Target, Plasmid stabilization protein from bacteria: MGLAELELHPEAVAEAKATREWYAERSPRAAARFVIELDGALGRIREFPDLWPSYLHGTRRCLLHHFPYQIVYRQLDDVIQVVAVAHCRRRPGYWRHR

Starting nanobody, numbered sequentially: QLQLVESGGGLVQPGGSLRLSCEASGFTFSRDLTYWYRQAPGKQRELVAFITPRGLTDYADSVKGRFTISRDNAKNTVYLQMNSLRPEDTAIYYCAKIQLRDDDDSEYWGKGTPVTVSS

Modelled complex:
Amino acid sequence: MGLAELELHPEAVAEAKATREWYAERSPRAAARFVIELDGALGRIREFPDLWPSYLHGTRRCLLHHFPYQIVYRQLDDVIQVVAVAHCRRRPGYWRHR
Amino acid sequence: QLQLVESGGGLVQPGGSLRLSCEASGFTFSRDLTYWYRQAPGKQRELVAFITPRGLTDYADSVKGRFTISRDNAKNTVYLQMNSLRPEDTAIYYCAKIQLRDDDDSEYWGKGTPVTVSS
Repeated sequence: MGLAELELHPEAVAEAKATREWYAERSPRAAARFVIELDGALGRIREFPDLWPSYLHGTRRCLLHHFPYQIVYRQLDDVIQVVAVAHCRRRPGYWRHR
Repeated sequence: QLQLVESGGGLVQPGGSLRLSCEASGFTFSRDLTYWYRQAPGKQRELVAFITPRGLTDYADSVKGRFTISRDNAKNTVYLQMNSLRPEDTAIYYCAKIQLRDDDDSEYWGKGTPVTVSS
């Protein structure tokens, strides 16, 4: 069984980009570490999509270790779709219509 | 030792294309983040694009849809394909790598490759 395809919703891409830019204005090292930690988390989700806790609206979420962000994703047949890269203080489920 | 060598720059007409290459030597490939930056005369250096070890990419808004970053691990080379070039893209283009470590980060830069888009 091969790894499922992983795709990011355009709004999740926009969220990740905005977060990196926010950190880059304050600490270029923090921005680099955020991107690398996000990249690693996406890899682990692709490899082990059932490992992470169930969340709202048929999703699962993966918390980042060093940043107050979570990756919200769902499994659609043979695709894993990341629906949000969300700050943990955002309103839960704001992404539900994606 | 550890070197980044850019190539592929030059003079091109508006609407043209160039492909820049950044060949890395002496690096141990792990958790490296690779950037392309550019700096026009009298302006601050700006991020153009980056690529992560697992292939996540992003672009400055000014180049999105026209530039593509990619990597060939067998050749230890990162590319920047630049299409639909405009005079505003005129700059020295730099390749950079950041190696993240537990206690410190190491940042490496190439010498730059000049790109001129004549109007």

All structures and changes in binding described here are predicted, not measured.

## Trial 1: F50L

With F50L, the complex is predicted to form more readily. In CDR2, F50 lies against target R20 and V35, whereas leucine keeps only R20. The smaller side chain may fit more comfortably, but the contacts alone do not explain the gain. This variant becomes the parent, the design on which further replacements are made.

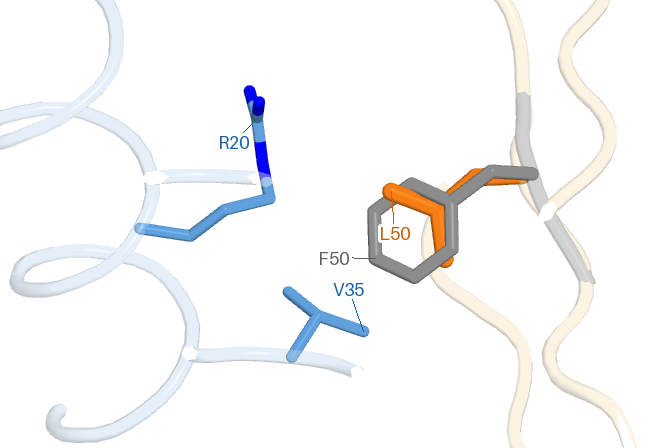
F50L beside target R20 and V35, with the old side chain gray, the new one orange and the target's residues blue. Only one of the repeated predictions is pictured each time, with dashes for its possible hydrogen bonds; a bond that most other predictions lack is treated as absent in the text.

## Trial 2: T52Q

For T52Q, the predicted call is sharply reduced binding. The parent's T52 sits against target D39 and hydrogen-bonds to it, while the variant cannot be placed reliably on the target. Glutamine can also donate a hydrogen bond, but is probably too long for so close a partner. The parent stays.

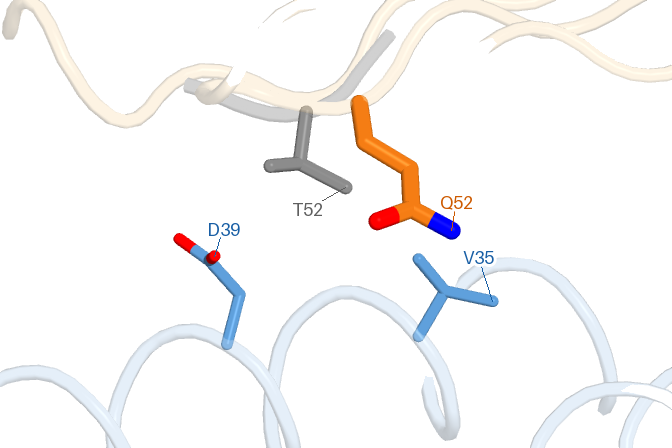
T52Q with target V35 and D39.

## Trial 3: P53Q+D58Y

Once P53Q+D58Y is made, the modelled interaction is severely undermined. In the parent, P53 rests on target I36 and D58 forms a salt bridge with target K17. The variant has no dependable pose. Losing the charge pair is a plausible cause, though the two effects cannot be separated, and neither replacement is kept.

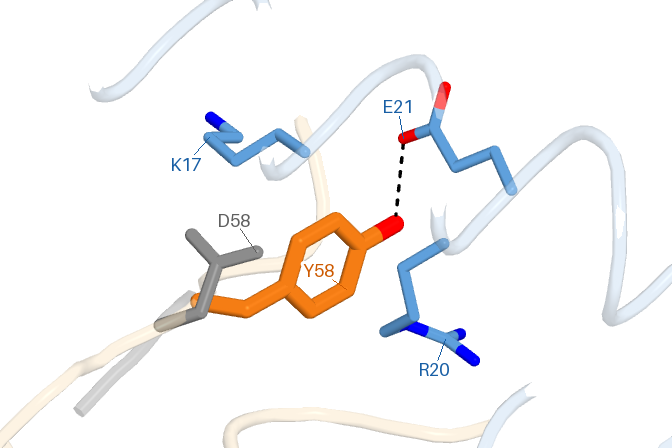
D58Y near target K17, R20 and E21.

## Trial 4: D103S+D105R

Against the parent, the predicted outcome for D103S+D105R is a large loss. In CDR3, D103 has no stable partner, but D105 forms salt bridges with target R29 and R33. An arginine facing those positive charges would likely be repelled, which may be why no clear binding arrangement emerges. The pair is dropped.

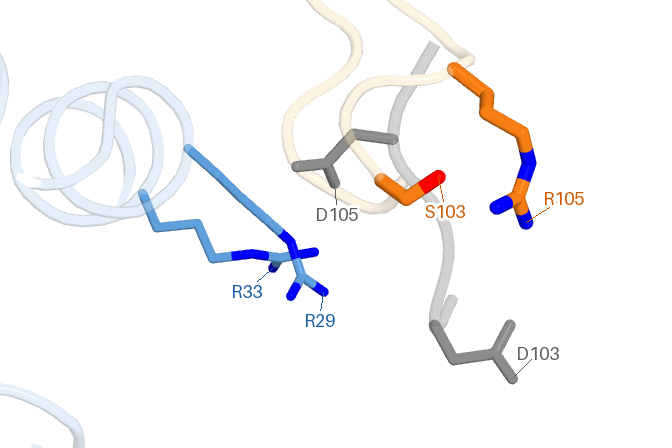
D103S+D105R laid onto the parent's pose, with target R29 and R33.

## Trial 5: L56Y

If the binder takes L56Y, its complex is expected to form less readily. L56 in CDR2 grazes target D39 and L42. Tyrosine brushes target L8, V13 and D39 without settling against them, and binder L100 loses its packing on target A32. The ring seems to add bulk without improving the fit, so leucine stays.

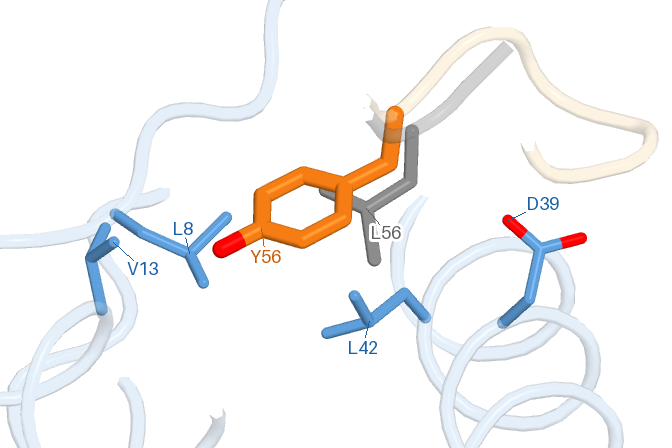
L56Y among target L8, V13, D39 and L42.

## Trial 6: Y35R

The prediction for Y35R is essentially no change in binding. Y35 in CDR1 only skims target A32, and arginine finds no lasting contact, so there is apparently little to lose or gain in the exchange. The parent keeps its tyrosine.

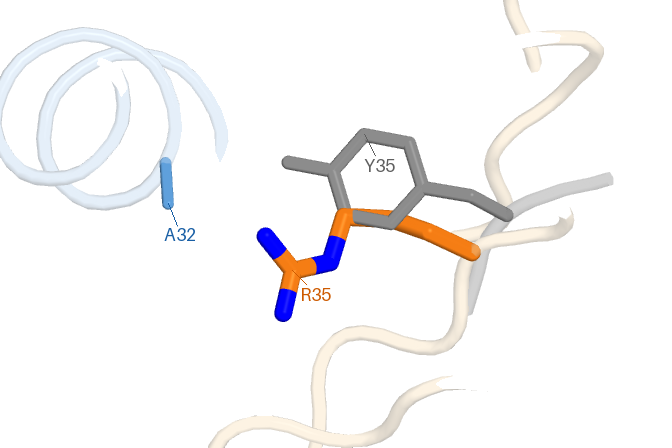
Y35R beside target A32.

## Trial 7: Y35W

With Y35W in place, the computed interaction is weakened. Tryptophan packs against target A32, which tyrosine hardly reaches, so the contacts do not account for the loss. The larger ring may be awkward to accommodate in a way that flexible arginine is not. It is not carried forward.

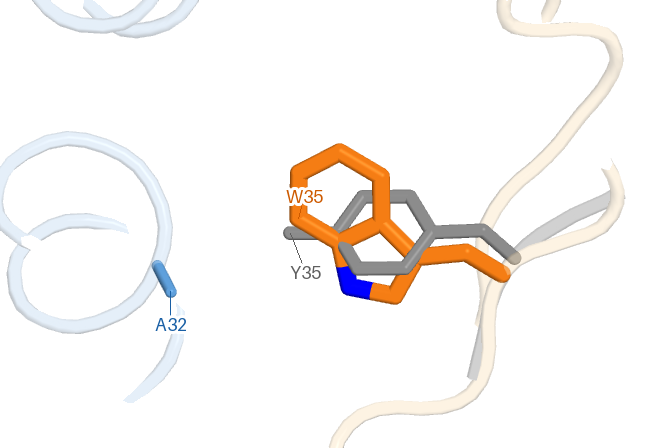
Y35W beside target A32.

## Trial 8: L56R

The predicted binding outcome for L56R is a large loss relative to the parent. Leucine's light contacts with target D39 and L42 give way to an uncertain pose. Although arginine could in principle pair with that aspartate, this result and L56Y together suggest that the site disfavors larger, more polar side chains. L56 remains.

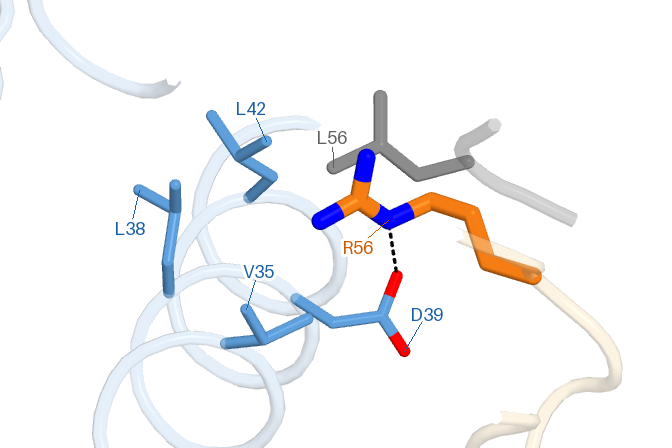
L56R with target V35, L38, D39 and L42.

## Trial 9: L33P+Y35I+I98V

With L33P+Y35I+I98V, the complex is predicted to form less readily. Binder L33 covers target A32 and I36, but proline retains only I36. Binder I35 also lies on target I36, in place of tyrosine's faint contact with A32, and position 98 has no steady partner before or after.

The pose shifts as well. Binder L50 moves from target R20 to A32, binder D58 transfers its packing from target K17 to R20, and binder P53 leaves target I36. Binder K64 ends up near the like charge of target R20. This rearrangement may underlie the loss, but it cannot be traced to one replacement. The parent stands.

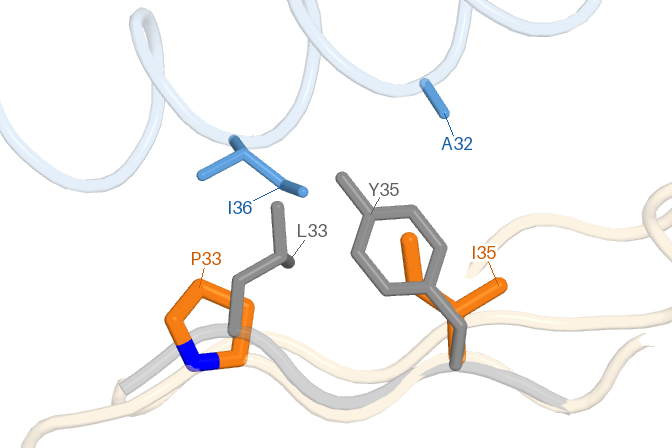
L33P+Y35I with target A32 and I36, the parent laid onto the new pose.

## Trial 10: T52S+D103S

For T52S+D103S, the predicted call is enhanced binding. Serine at 52 preserves threonine's hydrogen bond and packing with target D39, while position 103 makes no steady contact in either form. Shedding a methyl group or an unpaired charge could help, but the contacts do not show why the pair gains. Both replacements enter the parent. Since D103S is tolerated here, D105R is the likelier cause of the loss in trial 4.

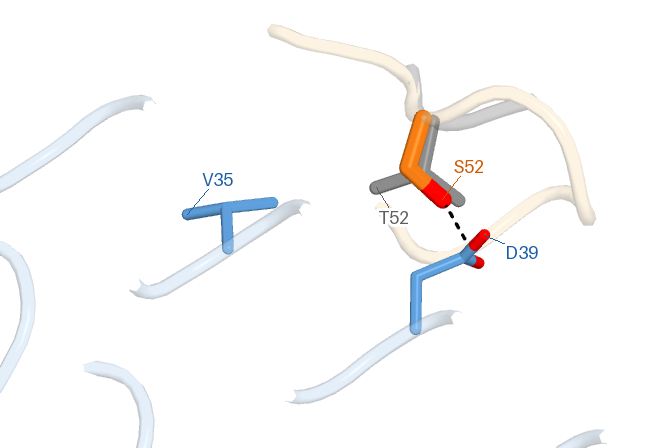
T52S with target V35 and D39.

## Trial 11: L33F

Once L33F is made, the modelled interaction is greatly weakened. The parent's L33 nestles against target A32, V35 and I36, a hydrophobic patch on a helix, and phenylalanine yields no trustworthy pose. Both side chains are hydrophobic, so size and shape probably decide the fit. Leucine is retained.

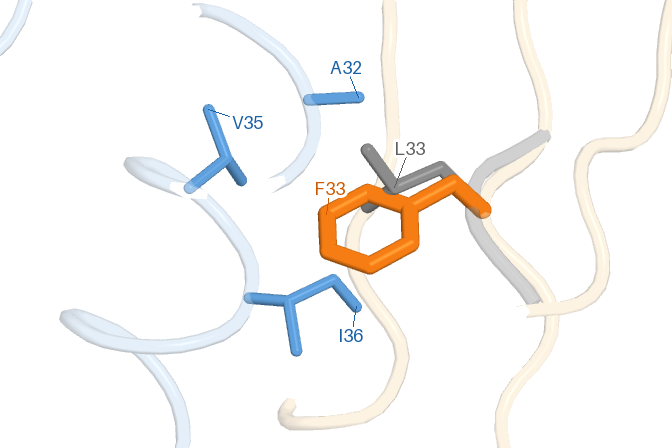
L33F laid onto the parent's pose, with target A32, V35 and I36.

## Trial 12: L50F+R54G+D58L

Compared with the parent, L50F+R54G+D58L gives a large loss in predicted binding. F50 adds target V35 to its contact with R20, and binder I98 gains target A32. G54 keeps the backbone hydrogen bond to target D39 but gives up arginine's packing and salt bridge there. L58 still touches target K17 and avoids the like charge of E21, yet loses the salt bridges to K17 and R20. The added packing seems a poor trade for the charge pairs, and the set is discarded.

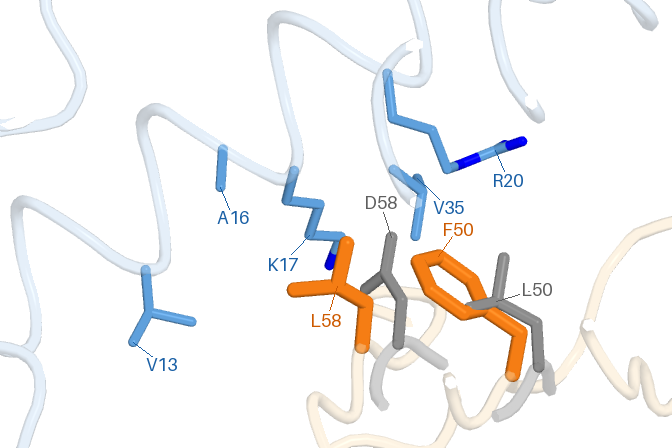
L50F+D58L with target V13, A16, K17, R20 and V35.

## Trial 13: L33Y+G55L+L100V

If the binder carries L33Y+G55L+L100V, the complex is expected to form far less readily. In the parent, L33 lies on target A32, V35 and I36, L100 on target A32, R33 and I36, and G55 just reaches target D39. The variant's placement is unresolved. A ring at 33 echoes L33F, though crowding at 55 or shorter reach at 100 could also contribute. None is kept.

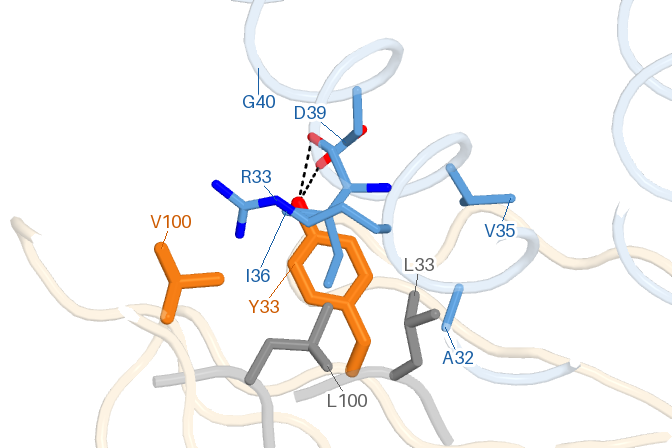
L33Y+L100V with target A32, R33, V35, I36, D39 and G40.

## Trial 14: T28I+F29S+P53Y

The prediction for T28I+F29S+P53Y is greatly enhanced binding. CDR1 positions 28 and 29 have no steady target contact before or after, and Y53 trades proline's packing on target I36 for a glancing contact with D39. Elsewhere, binder L56 settles onto target D39 and L42, binder Y59 loses its backbone hydrogen bond to target K17, and binder R31 approaches the like charge of target R33.

The loops may adjust in a way that seats L56 better, but no single replacement can be credited. All three pass into the new parent.

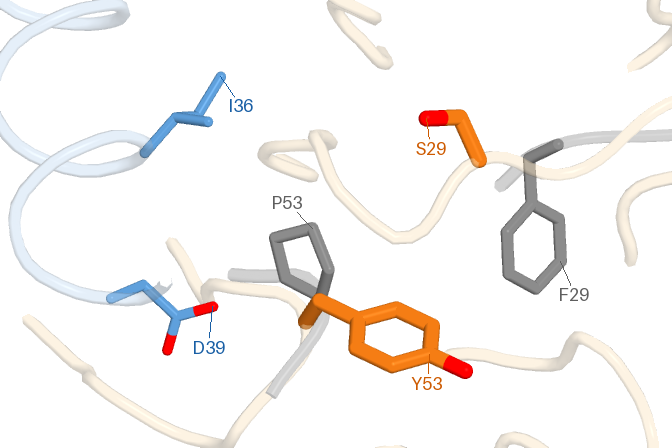
F29S+P53Y with target I36 and D39.

## Trial 15: L100M

After L100M, the computed interaction remains about as it is in the parent. Methionine keeps leucine's packing on target R33 and I36 and adds A32. Either hydrophobic chain appears to cover this surface adequately, and the parent keeps L100.

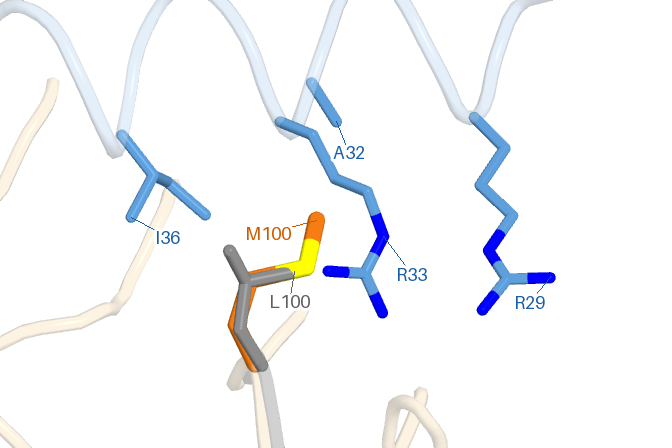
L100M with target R29, A32, R33 and I36.

## Trial 16: D32N+S52T+Y53S

The predicted outcome for D32N+S52T+Y53S is a loss against the parent. Binder position 32 still grazes target I36, T52 holds target D39 as serine does, and S53 adds a hydrogen bond to that aspartate. Binder Y59 regains its backbone bond to target K17, binder K64 no longer lies close to that lysine, and binder I98 meets target A32. However, binder L56 loses its packing on target D39 and L42, which may outweigh these apparent benefits. The parent is unchanged.

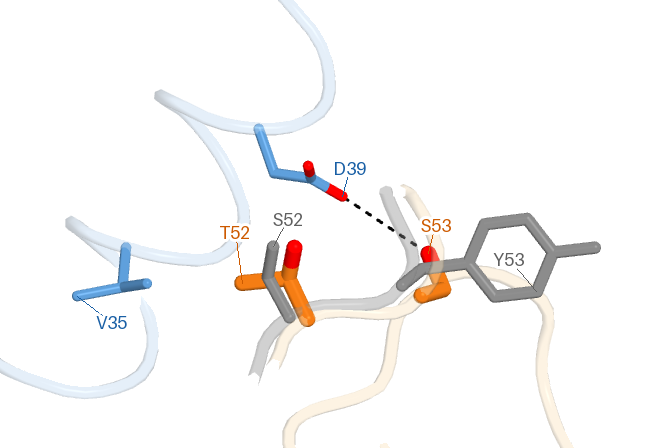
S52T+Y53S with target V35 and D39.

## Trial 17: D105P

With D105P, the complex is predicted to form much less readily. Proline still rests on target R29 but cannot make aspartate's salt bridges to R29 and R33. Binder R54 also loses its salt bridge to target D39, and binder L56 its packing on target L42. New contacts from binder Y53, Y59 and I98 do not compensate. As in trial 4, the missing negative charge is the likely problem, perhaps compounded by proline's rigid backbone. D105 stays.

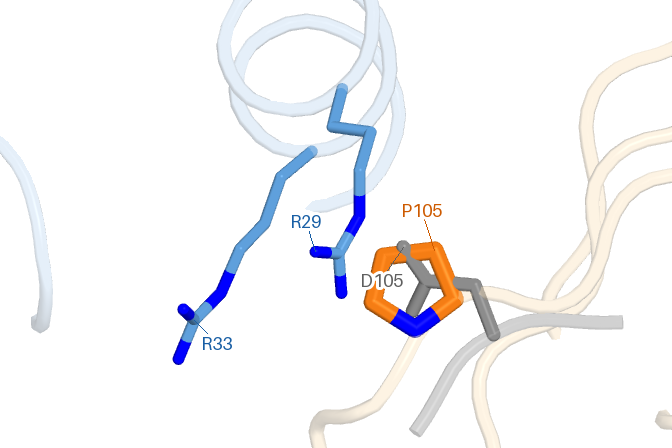
D105P with target R29 and R33.

## Trial 18: R31Y+L56I+L100D

For R31Y+L56I+L100D, the predicted call is sharply reduced binding. Y31 removes a positive charge near target R33 and lies against target I36 and G40. I56 keeps target L38 and D39 but exchanges L42 for V35. D100 gives up leucine's packing on target R33 and I36, only brushing the latter. A charge beside this hydrophobic surface and the lost contact with target L42 are both plausible costs, though neither is isolated. The parent stands.

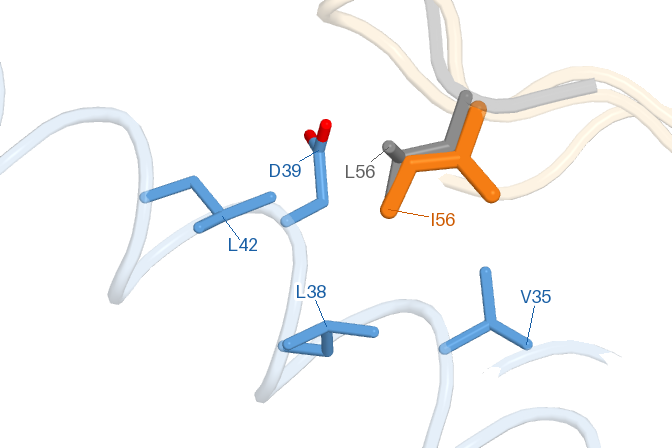
L56I with target V35, L38, D39 and L42.

## The best design and what the target favors

The best design is the variant from trial 14. It carries T28I+F29S+L50 from F50L, together with T52S+P53Y+D103S, and is predicted to bind far better than the start, with a confidently modelled interface.

Its sequence: QLQLVESGGGLVQPGGSLRLSCEASGFISSRDLTYWYRQAPGKQRELVALISYRGLTDYADSVKGRFTISRDNAKNTVYLQMNSLRPEDTAIYYCAKIQLRDSDDSEYWGKGTPVTVSS

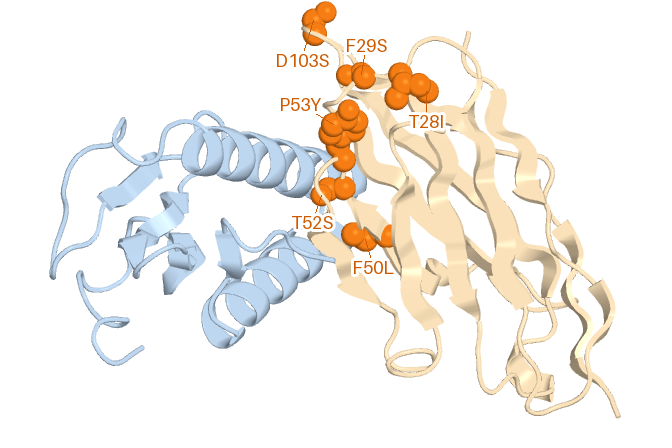
The whole final complex, with the target pale blue, the binder pale orange and the side chains that differ from the start as orange spheres.

The predictions favor aliphatic side chains on the target's helical face: binder L33 on target A32, V35 and I36, binder L56 on target L38, D39 and L42, and leucine or methionine at 100 on target R33 and I36. At binder position 50, beside target R20, leucine is preferred to phenylalanine.

Around this core they favor complementary charges, with binder D105 facing target R29 and R33, and binder D58 facing target K17 and R20. Target D39 is held by binder R54 and a small hydroxyl side chain at 52. The support for R54 and D58 comes only from combined replacements, and binder I28, S29 and Y53 are likewise best kept as a set.

The predictions argue against aromatic rings at binder positions 33 and 56, tryptophan at 35, glutamine at 52, arginine at 56 and removal of the acid at 105. Extra packing or a new hydrogen bond is not enough to justify a replacement, especially when it costs a salt bridge or unseats one of the central leucines.